Nanobody swaps against an alkyl sulfatase C-terminal domain

A loop methionine, set between a glycine and an asparagine, was the most distinctive residue of the site studied here. The target was an alkyl sulfatase C-terminal domain-containing protein from Planctomycetota, possibly just one domain of it, and the binder was a 116-residue nanobody. Nothing was measured in the lab: every structure and every verdict came from computer prediction.

Target sequence: MASPAPADFTAILARMIALIDTKLSPVQREKLATAMPSIQWEFPDVDTKLCLAASNDALRVAEPVDHPPFVVRMARSTLEDAAFGRRSLGAAFLAGRIHVRGMNPLRLREFIMLVDPLLESYREAYLESASPPSAPVS

Starting nanobody: QVQLQESGGGLVQAGGSLRLSCVASGRTISDDMMVWFRQAPGKERKFVAAIFDDLLFYAESVKGRFTISRDNAKNTVHLQMNSLKPEDTAVYYCHSRDFEEGPVYWGKGTQVTVSS

Predicted structure:
């Protein structure tokens, strides 16, 4: 059975970022903010860019910039395949399906720890967007 | 000018072993992510193994059979390939990733042929 089409990919990504924030401990958020205070996500196949800004207080959406210090670029399908278990994000990265600029060993170690919360959050955001509107809850 | 030179390929019987080497010149690779890829005839280039600092990664199809290692004193990356199968037949490419705004580097490849 086919799911309803998602409404807006940018909205799914923004929701994903909010959901990731709920899954991180304060220590994890501080480590992320130290290693990667911004992560620019780029999806050229669907002409979409979005920045995750990390601080000690929160993860939030920020405006994409022309020369971001840390970029992760992939097809939308690459992210979805990982989120739904068809191919791991790490394997896609190592196979050259994910392009990264600004990576260093510290960032890679912290990015690896981010992967499971990220994929879980994307999956949740995607399914929320594909669900029909709910009846009012009493 | 950066050059990556693979060696150690050849013809081997199924079940045999080969050790590939990739020597880098023009750049110290100790801080790079070094990756082995392979490409069978008519197929896309596929990830095999990678090393970045103390982090090691392997494709599922080679786990337990292949081992990636690095010798920083010789500016060299190795791929030890054991228990070779005919499906391992491919050109193996060494790849260097500098995650700054510089170019990525590829070797010219070394042929590995595994006969049954």
């Amino acid at each position: 059975m086919a799911s309803p089409a998602p409404a807006d990919f940018t909205a799914i990504l923004a929701r994903m970022i909010a959901l990731i924030d709920t899954k991180l401990s304060p220590v994890q958020r501080e480590k992320l903010a130290t290693a990667m205070p911004s992560i620019q996500w780029e999806f050229p196949d669907v002409d979409t860019k979005l920045c995750l800004a990390a601080s000690n207080d929160a993860l939030r959406v920020a405006e994409p910039v022309d020369h971001p210090p840390f970029v992760v670029r992939m097809a939308r399908s690459t992210l979805e395949d990982a989120a739904f278990g068809r191919r791991s994000l790490g394997a896609a990265f190592l196979a050259g399906r994910i392009h990264v600029r600004g990576m260093n060993p510290l960032r890679l170690r912290e990015f690896i720890m981010l992967v499971d919360p990220l994929l879980e959050s994307y999956r949740e955001a995607y399914l929320e967007s594909a669900s029909p509107p709910s009846a009012p809850v009493s | 000018q950066v050059q990556l030179q693979e060696s150690g390929g050849g013809l081997v019987q199924a079940g045999g072993s080969l050790r590939l080497s990739c020597v880098a010149s023009g750049r110290t690779i100790s801080d790079d992510m070094m990756v082995w890829f392979r490409q069978a005839p008519g197929k896309e280039r596929k990830f095999v193994a990678a090393i970045f600092d103390d982090l090691l990664f392997y494709a599922e199809s080679v786990k337990g059979r292949f081992t990636i290692s690095r010798d920083n004193a010789k500016n060299t990356v190795h791929l030890q390939m054991n228990s070779l199968k005919p499906e391992d037949t491919a050109v193996y490419y060494c790849h260097s990733r500098d995650f700054e705004e510089g170019p990525v580097y590829w070797g010219k490849g070394t042929q590995v042929t595994v006969s049954s």

Residues were numbered sequentially along each chain, not by an antibody scheme. Every swap was in the binder, and each mutant was made from and compared with the baseline, the best design up to that point. The first baseline, the starting nanobody, could not be placed on the target with confidence.

F52L put a smaller, aliphatic side chain into CDR2, where the phenylalanine had no reliable contacts to assess. The calculation disfavored it. The mutant's position on the target was just as uncertain, so no particular contact could be blamed.

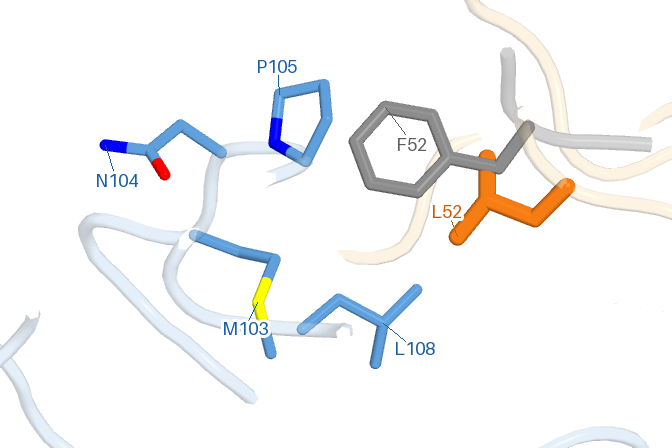
F52L beside the target's M103, N104, P105 and L108, with the old side chain in gray, the new one in orange and target residues in blue. Dashes in these pictures mark polar contacts in a single prediction; the text goes by what most predictions agree on, which may be fewer bonds.

F99H replaced a CDR3 phenylalanine, also without known partners, with a more polar ring. This was predicted to be damaging. No dependable pose emerged to explain why.

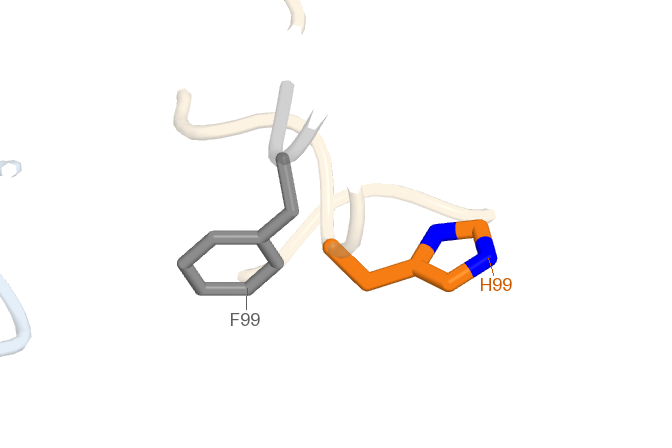
F99H, with the old binder laid onto the new pose and no target residue near enough to draw.

F57Q+R97E removed an aromatic ring from CDR2 and reversed a charge in CDR3, at positions with no established contacts. The pair was expected to hurt. The binder remained unplaced, and the effects of the two swaps could not be separated.

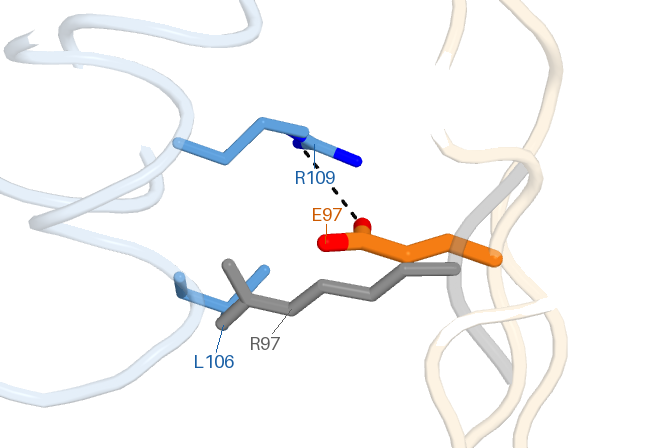
R97E near the target's L106 and R109, with the old binder laid onto the new pose.

M33W exchanged a flexible CDR1 methionine, whose partners were unknown, for a bulky, rigid tryptophan. It was disfavored by the calculation. The added hydrophobic surface did not settle the nanobody on the target.

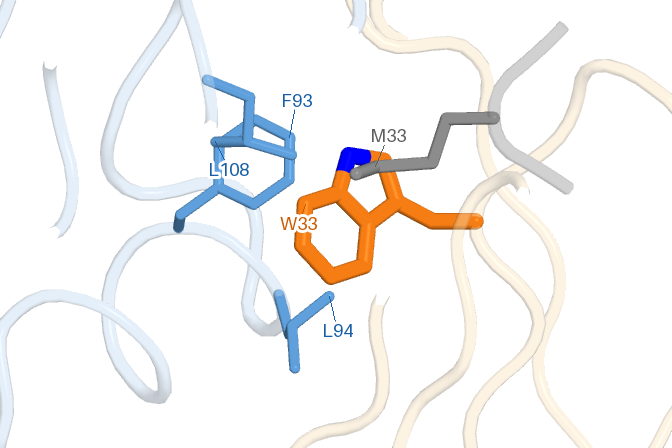
M33W with the target's F93, L94 and L108.

F99R put a long, positively charged side chain in place of the unanchored CDR3 phenylalanine. The prediction was that it would hurt. As with histidine, a more polar residue here produced no trustworthy pose.

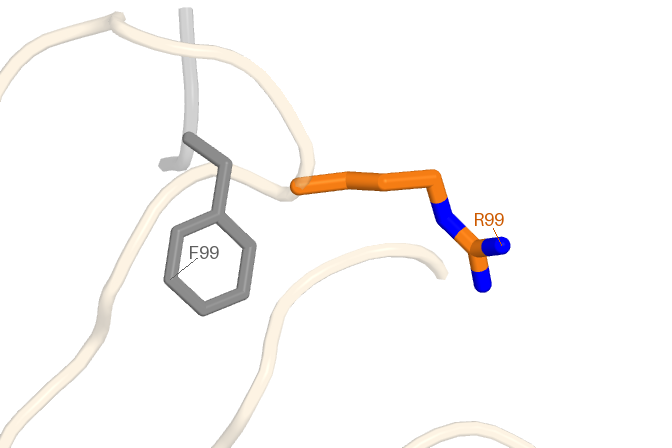
F99R, with the old binder laid onto the new pose and no target residue within drawing range.

F52I tried a β-branched side chain at the CDR2 phenylalanine, still without defined contacts. It was predicted to be damaging, and the docking stayed uncertain. Both aliphatic replacements had fallen short of the ring, which hinted that its size or flatness was useful.

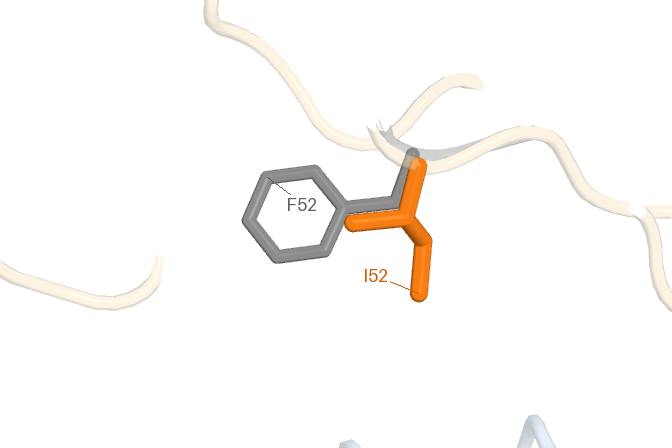
F52I, with the old binder laid onto the new pose and no target residue close by.

F99L+E100K changed neighboring CDR3 residues, neither with a known contact, making one aliphatic and reversing the charge of the other. The calculation strongly favored the pair, and the mutant became the baseline. The nanobody now had a defined pose. Its L99 packed against the target's V100 and M103 and made backbone-to-backbone hydrogen bonds with the target's G102 and M103, while the backbone of binder K100 also bonded to G102. Leucine probably fitted the hydrophobic patch in a way that let the two main chains meet. The lysine side chain had no evident partner, and this mutant alone could not divide the credit.

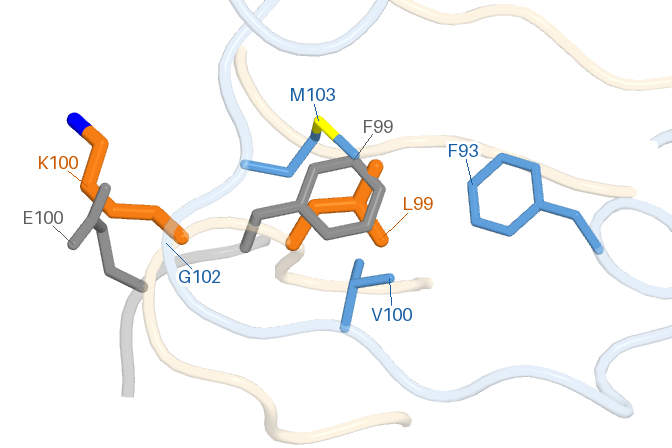
F99L+E100K with the target's F93, V100, G102 and M103.

R97K+L99I made two conservative changes in CDR3. Binder R97 had been hydrogen bonding to the backbone of the target's F93 and L94, and L99 had held the target's V100, G102 and M103. The combination was predicted to be severely damaging. The pose was no longer reliable. Lysine keeps the charge but lacks arginine's broad, multi-donor guanidinium group, and isoleucine branches right beside the backbone, where it might disturb main-chain pairing. Either could have been responsible.

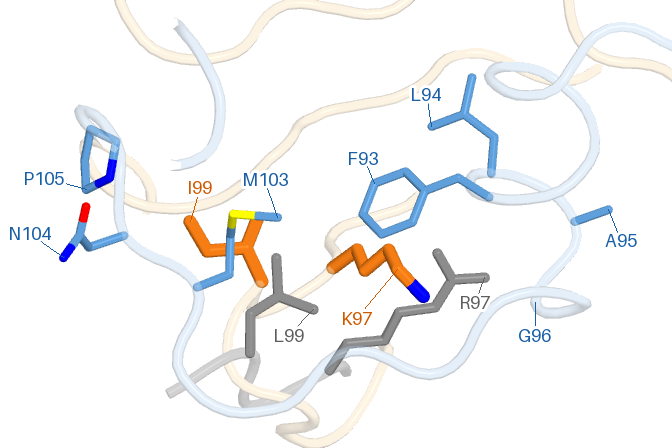
R97K+L99I with the target's F93 to G96 and M103 to P105.

D53N neutralized a CDR2 aspartate that rested against the target's P105. It was expected to hurt badly. Although the side chain hardly changed shape, the model could no longer place the binder. Packing on a proline did not explain that; the negative charge may have mattered because the target's R109 lay nearby.

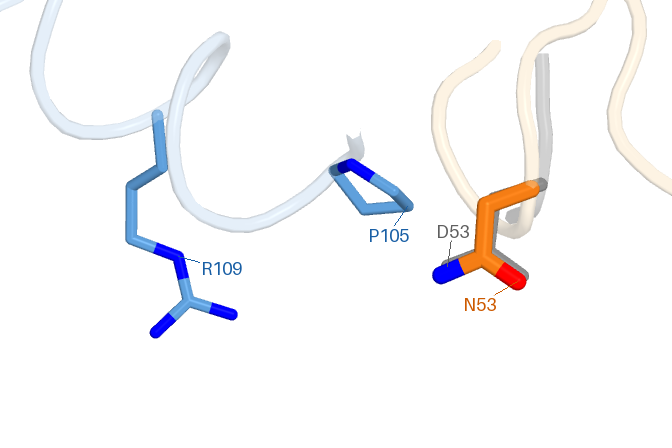
D53N with the target's P105 and R109.

L55V+R97I shortened a CDR2 leucine that lay against the target's L108 and replaced the arginine bonded to the backbone of the target's F93 and L94. The calculation heavily disfavored this mutant. It had no dependable pose. An isoleucine side chain cannot donate hydrogen bonds and valine has less reach than leucine, so both swaps were plausible causes.

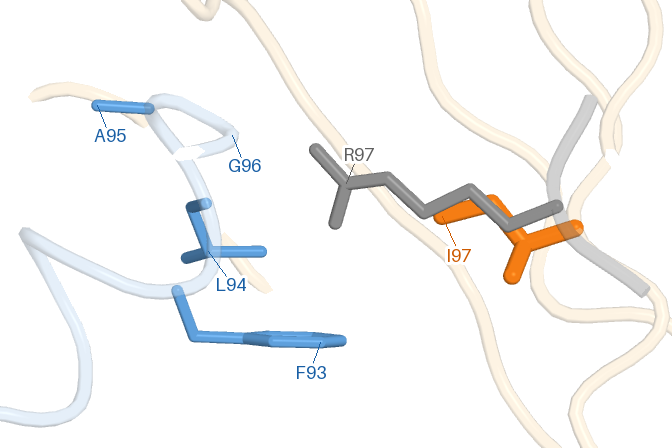
R97I with the target's F93, L94, A95 and G96.

P103R replaced a CDR3 proline that had no consistent contact with the target. The swap was predicted to be advantageous and was carried into the baseline. The arginine found no lasting partner either, but elsewhere binder D53 gained a salt bridge to the target's R109, in keeping with the earlier result for asparagine. The benefit was presumably indirect, perhaps because removing proline's backbone constraint let the nanobody seat differently.

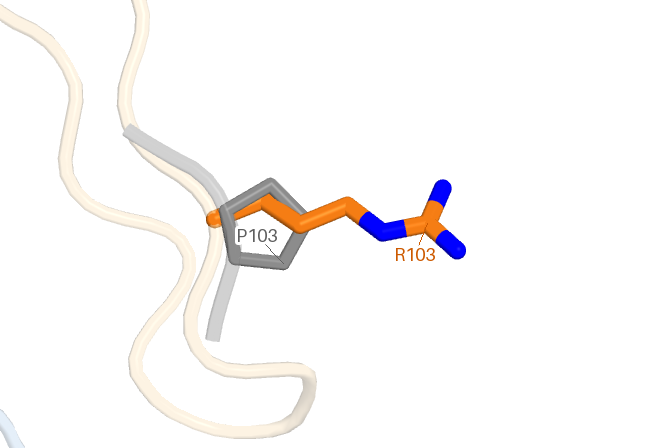
P103R, with no target residue near enough to draw.

A50M lengthened a CDR2 alanine that only grazed the target's L94. It was predicted to be highly damaging. The methionine did pack against L94, so more contact did not make a better design. There was probably little spare room, and the longer side chain may have crowded the binder residues around it.

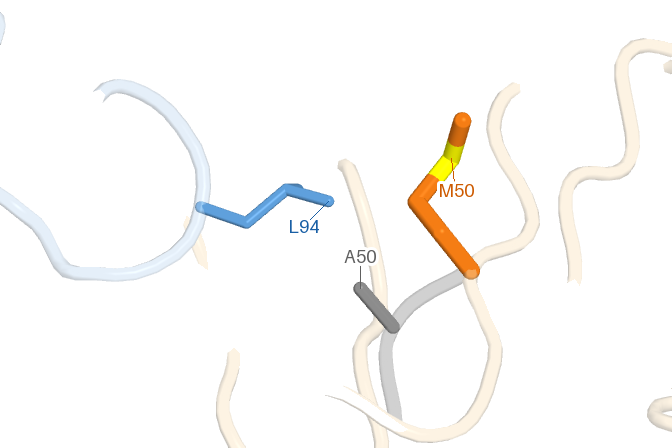
A50M with the target's L94.

V104S put a small polar residue in place of a CDR3 valine that made no persistent target contact. This was expected to help, and it joined the baseline. The serine likewise stayed out of the interface, but binder R97 traded its hydrogen bond to the backbone of the target's L94 for one to the backbone of I98, keeping F93. A small rearrangement of CDR3 was a possible cause, though serine's own contacts offered no explanation.

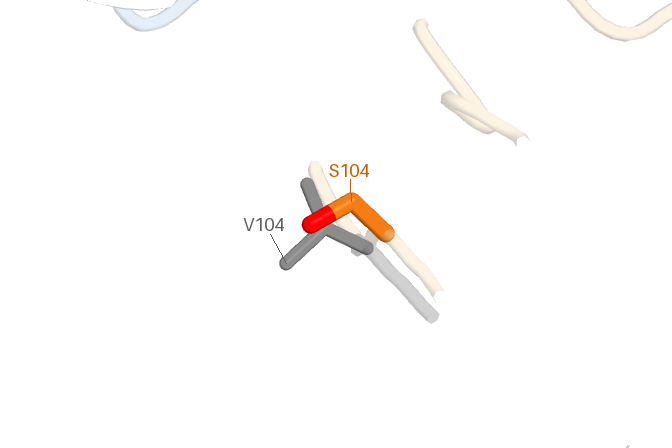
V104S, with no target residue within drawing range.

L99I+E101D altered the leucine that packed on the target's V100 and M103 and paired with its backbone, and shortened a CDR3 glutamate that just brushed the target's R101. The pair was strongly disfavored by the calculation. The model lost its hold on the pose. Both mutants containing L99I had now done this, which cast suspicion on β-branching at that position, but the swap was never tested alone.

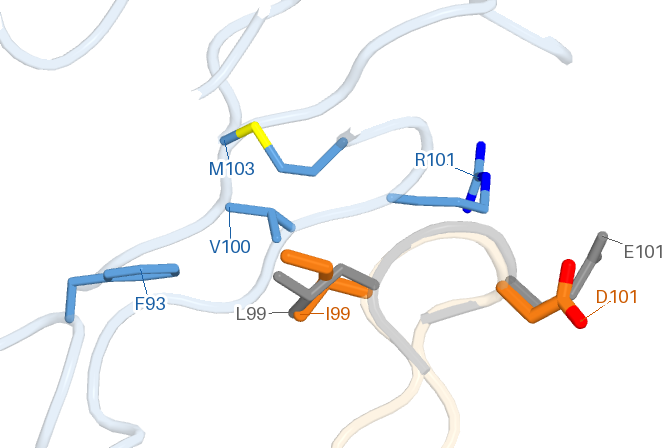
L99I+E101D with the target's F93, V100, R101 and M103.

R97T shortened the arginine that hydrogen bonded to the backbone of the target's F93 and I98. The prediction was that it would hurt greatly. No reliable pose remained, and this time the loss could be assigned to position 97 alone. Threonine was probably too short to reach those backbone groups. The mutants carrying lysine or isoleucine there were consistent with a need for arginine's reach and hydrogen-bonding head together.

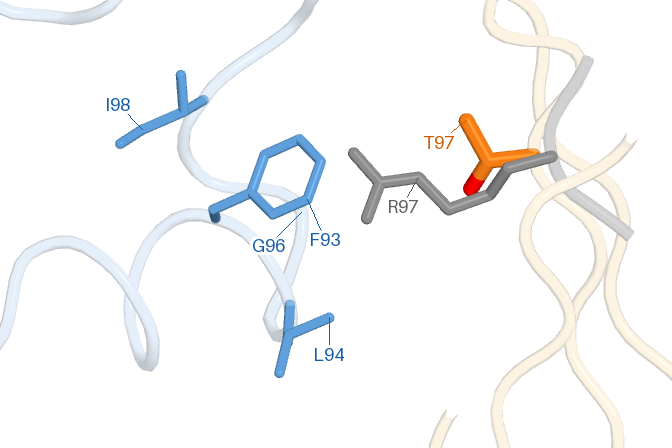
R97T with the target's F93, L94, G96 and I98.

L99F restored the original phenylalanine in place of the leucine that sat on the target's V100 and M103 and bonded to the backbone of G102 and M103. The reversal was predicted to be damaging, though less so than the isoleucine mutants. The ring still packed on V100 and M103 and also reached the target's F93, but only its backbone bond to G102 survived. Binder K100 lost its own bond to G102, and binder R97 shifted from the target's I98 back to L94. The larger ring seemed to gain packing at the expense of main-chain pairing. This isolated a benefit of leucine, while leaving the contribution of K100 unsettled.

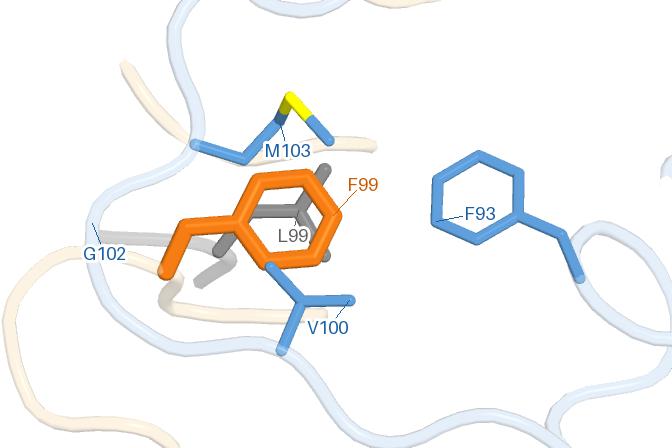
L99F with the target's F93, V100, G102 and M103.

V35I+F57Y slightly enlarged a CDR1 valine at the edge of the target's L94 and added a hydroxyl to a CDR2 phenylalanine that packed on the target's L94 and L108. Together they were expected to hurt substantially. The isoleucine still only skimmed L94, and the tyrosine kept L94 but lost L108. In CDR3, R97 moved from the target's I98 to L94, and L99 gained the target's F93 while losing V100. Extra bulk or polarity around L94 may have displaced the whole interface, but neither swap could be singled out.

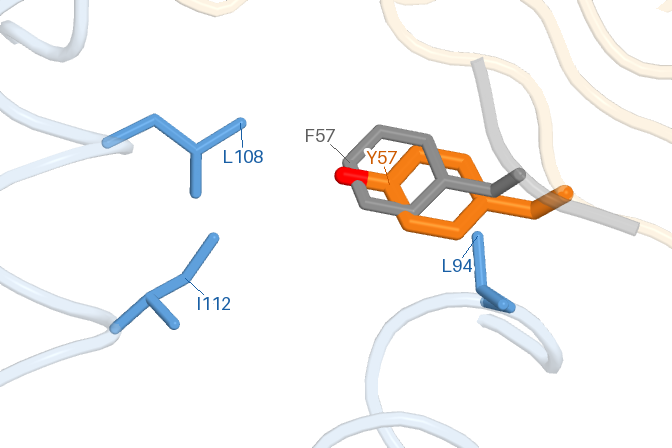
F57Y with the target's L94, L108 and I112.

The best design overall carried F99L+E100K+P103R+V104S, all in CDR3. The calculation favored it over the starting nanobody by a wide margin and modelled its interface with confidence.

Final nanobody: QVQLQESGGGLVQAGGSLRLSCVASGRTISDDMMVWFRQAPGKERKFVAAIFDDLLFYAESVKGRFTISRDNAKNTVHLQMNSLKPEDTAVYYCHSRDLKEGRSYWGKGTQVTVSS

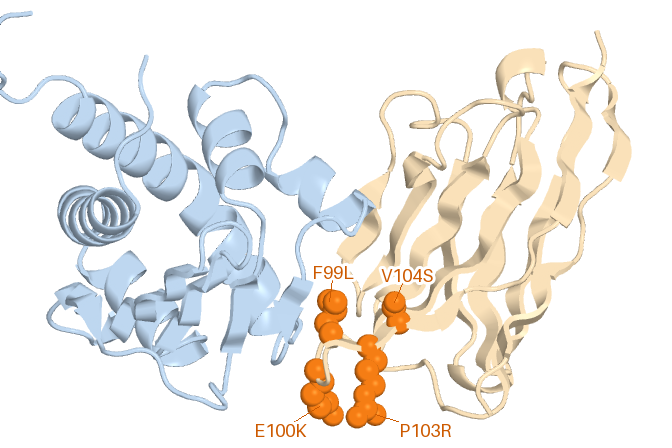
The whole final complex, with the target in pale blue, the binder in pale orange and the side chains that differ from the start as orange spheres.

The predictions favored a binder that covered the target's hydrophobic helical residues and hydrogen bonded to the backbone between them. In CDR3, that meant arginine at 97, reaching the backbone of the target's F93 and I98, and leucine at 99, lying on the target's V100 and M103 while the main chain of L99 and K100 paired with the G102 loop. In CDR2, it meant phenylalanine at 52 over the target's M103, N104, P105 and L108, hydrophobic L55 and F57 against the target's L108, and acidic D53 and D54 facing the target's R109. Binder M33 covered the target's F93, F57 and framework F47 met L94, and framework F37 met A95. D54, F37 and F47 were never varied, and L55 and F57 changed only alongside other swaps, so their roles rested mainly on the modelled contacts.

Away from the interface, the predictions preferred arginine to proline at binder position 103 and serine to valine at 104. They argued against replacing R97, neutralizing D53, giving up the ring at 52, using an aromatic, polar or probably β-branched residue at 99, and adding bulk near the target's L94, most clearly at binder position 50.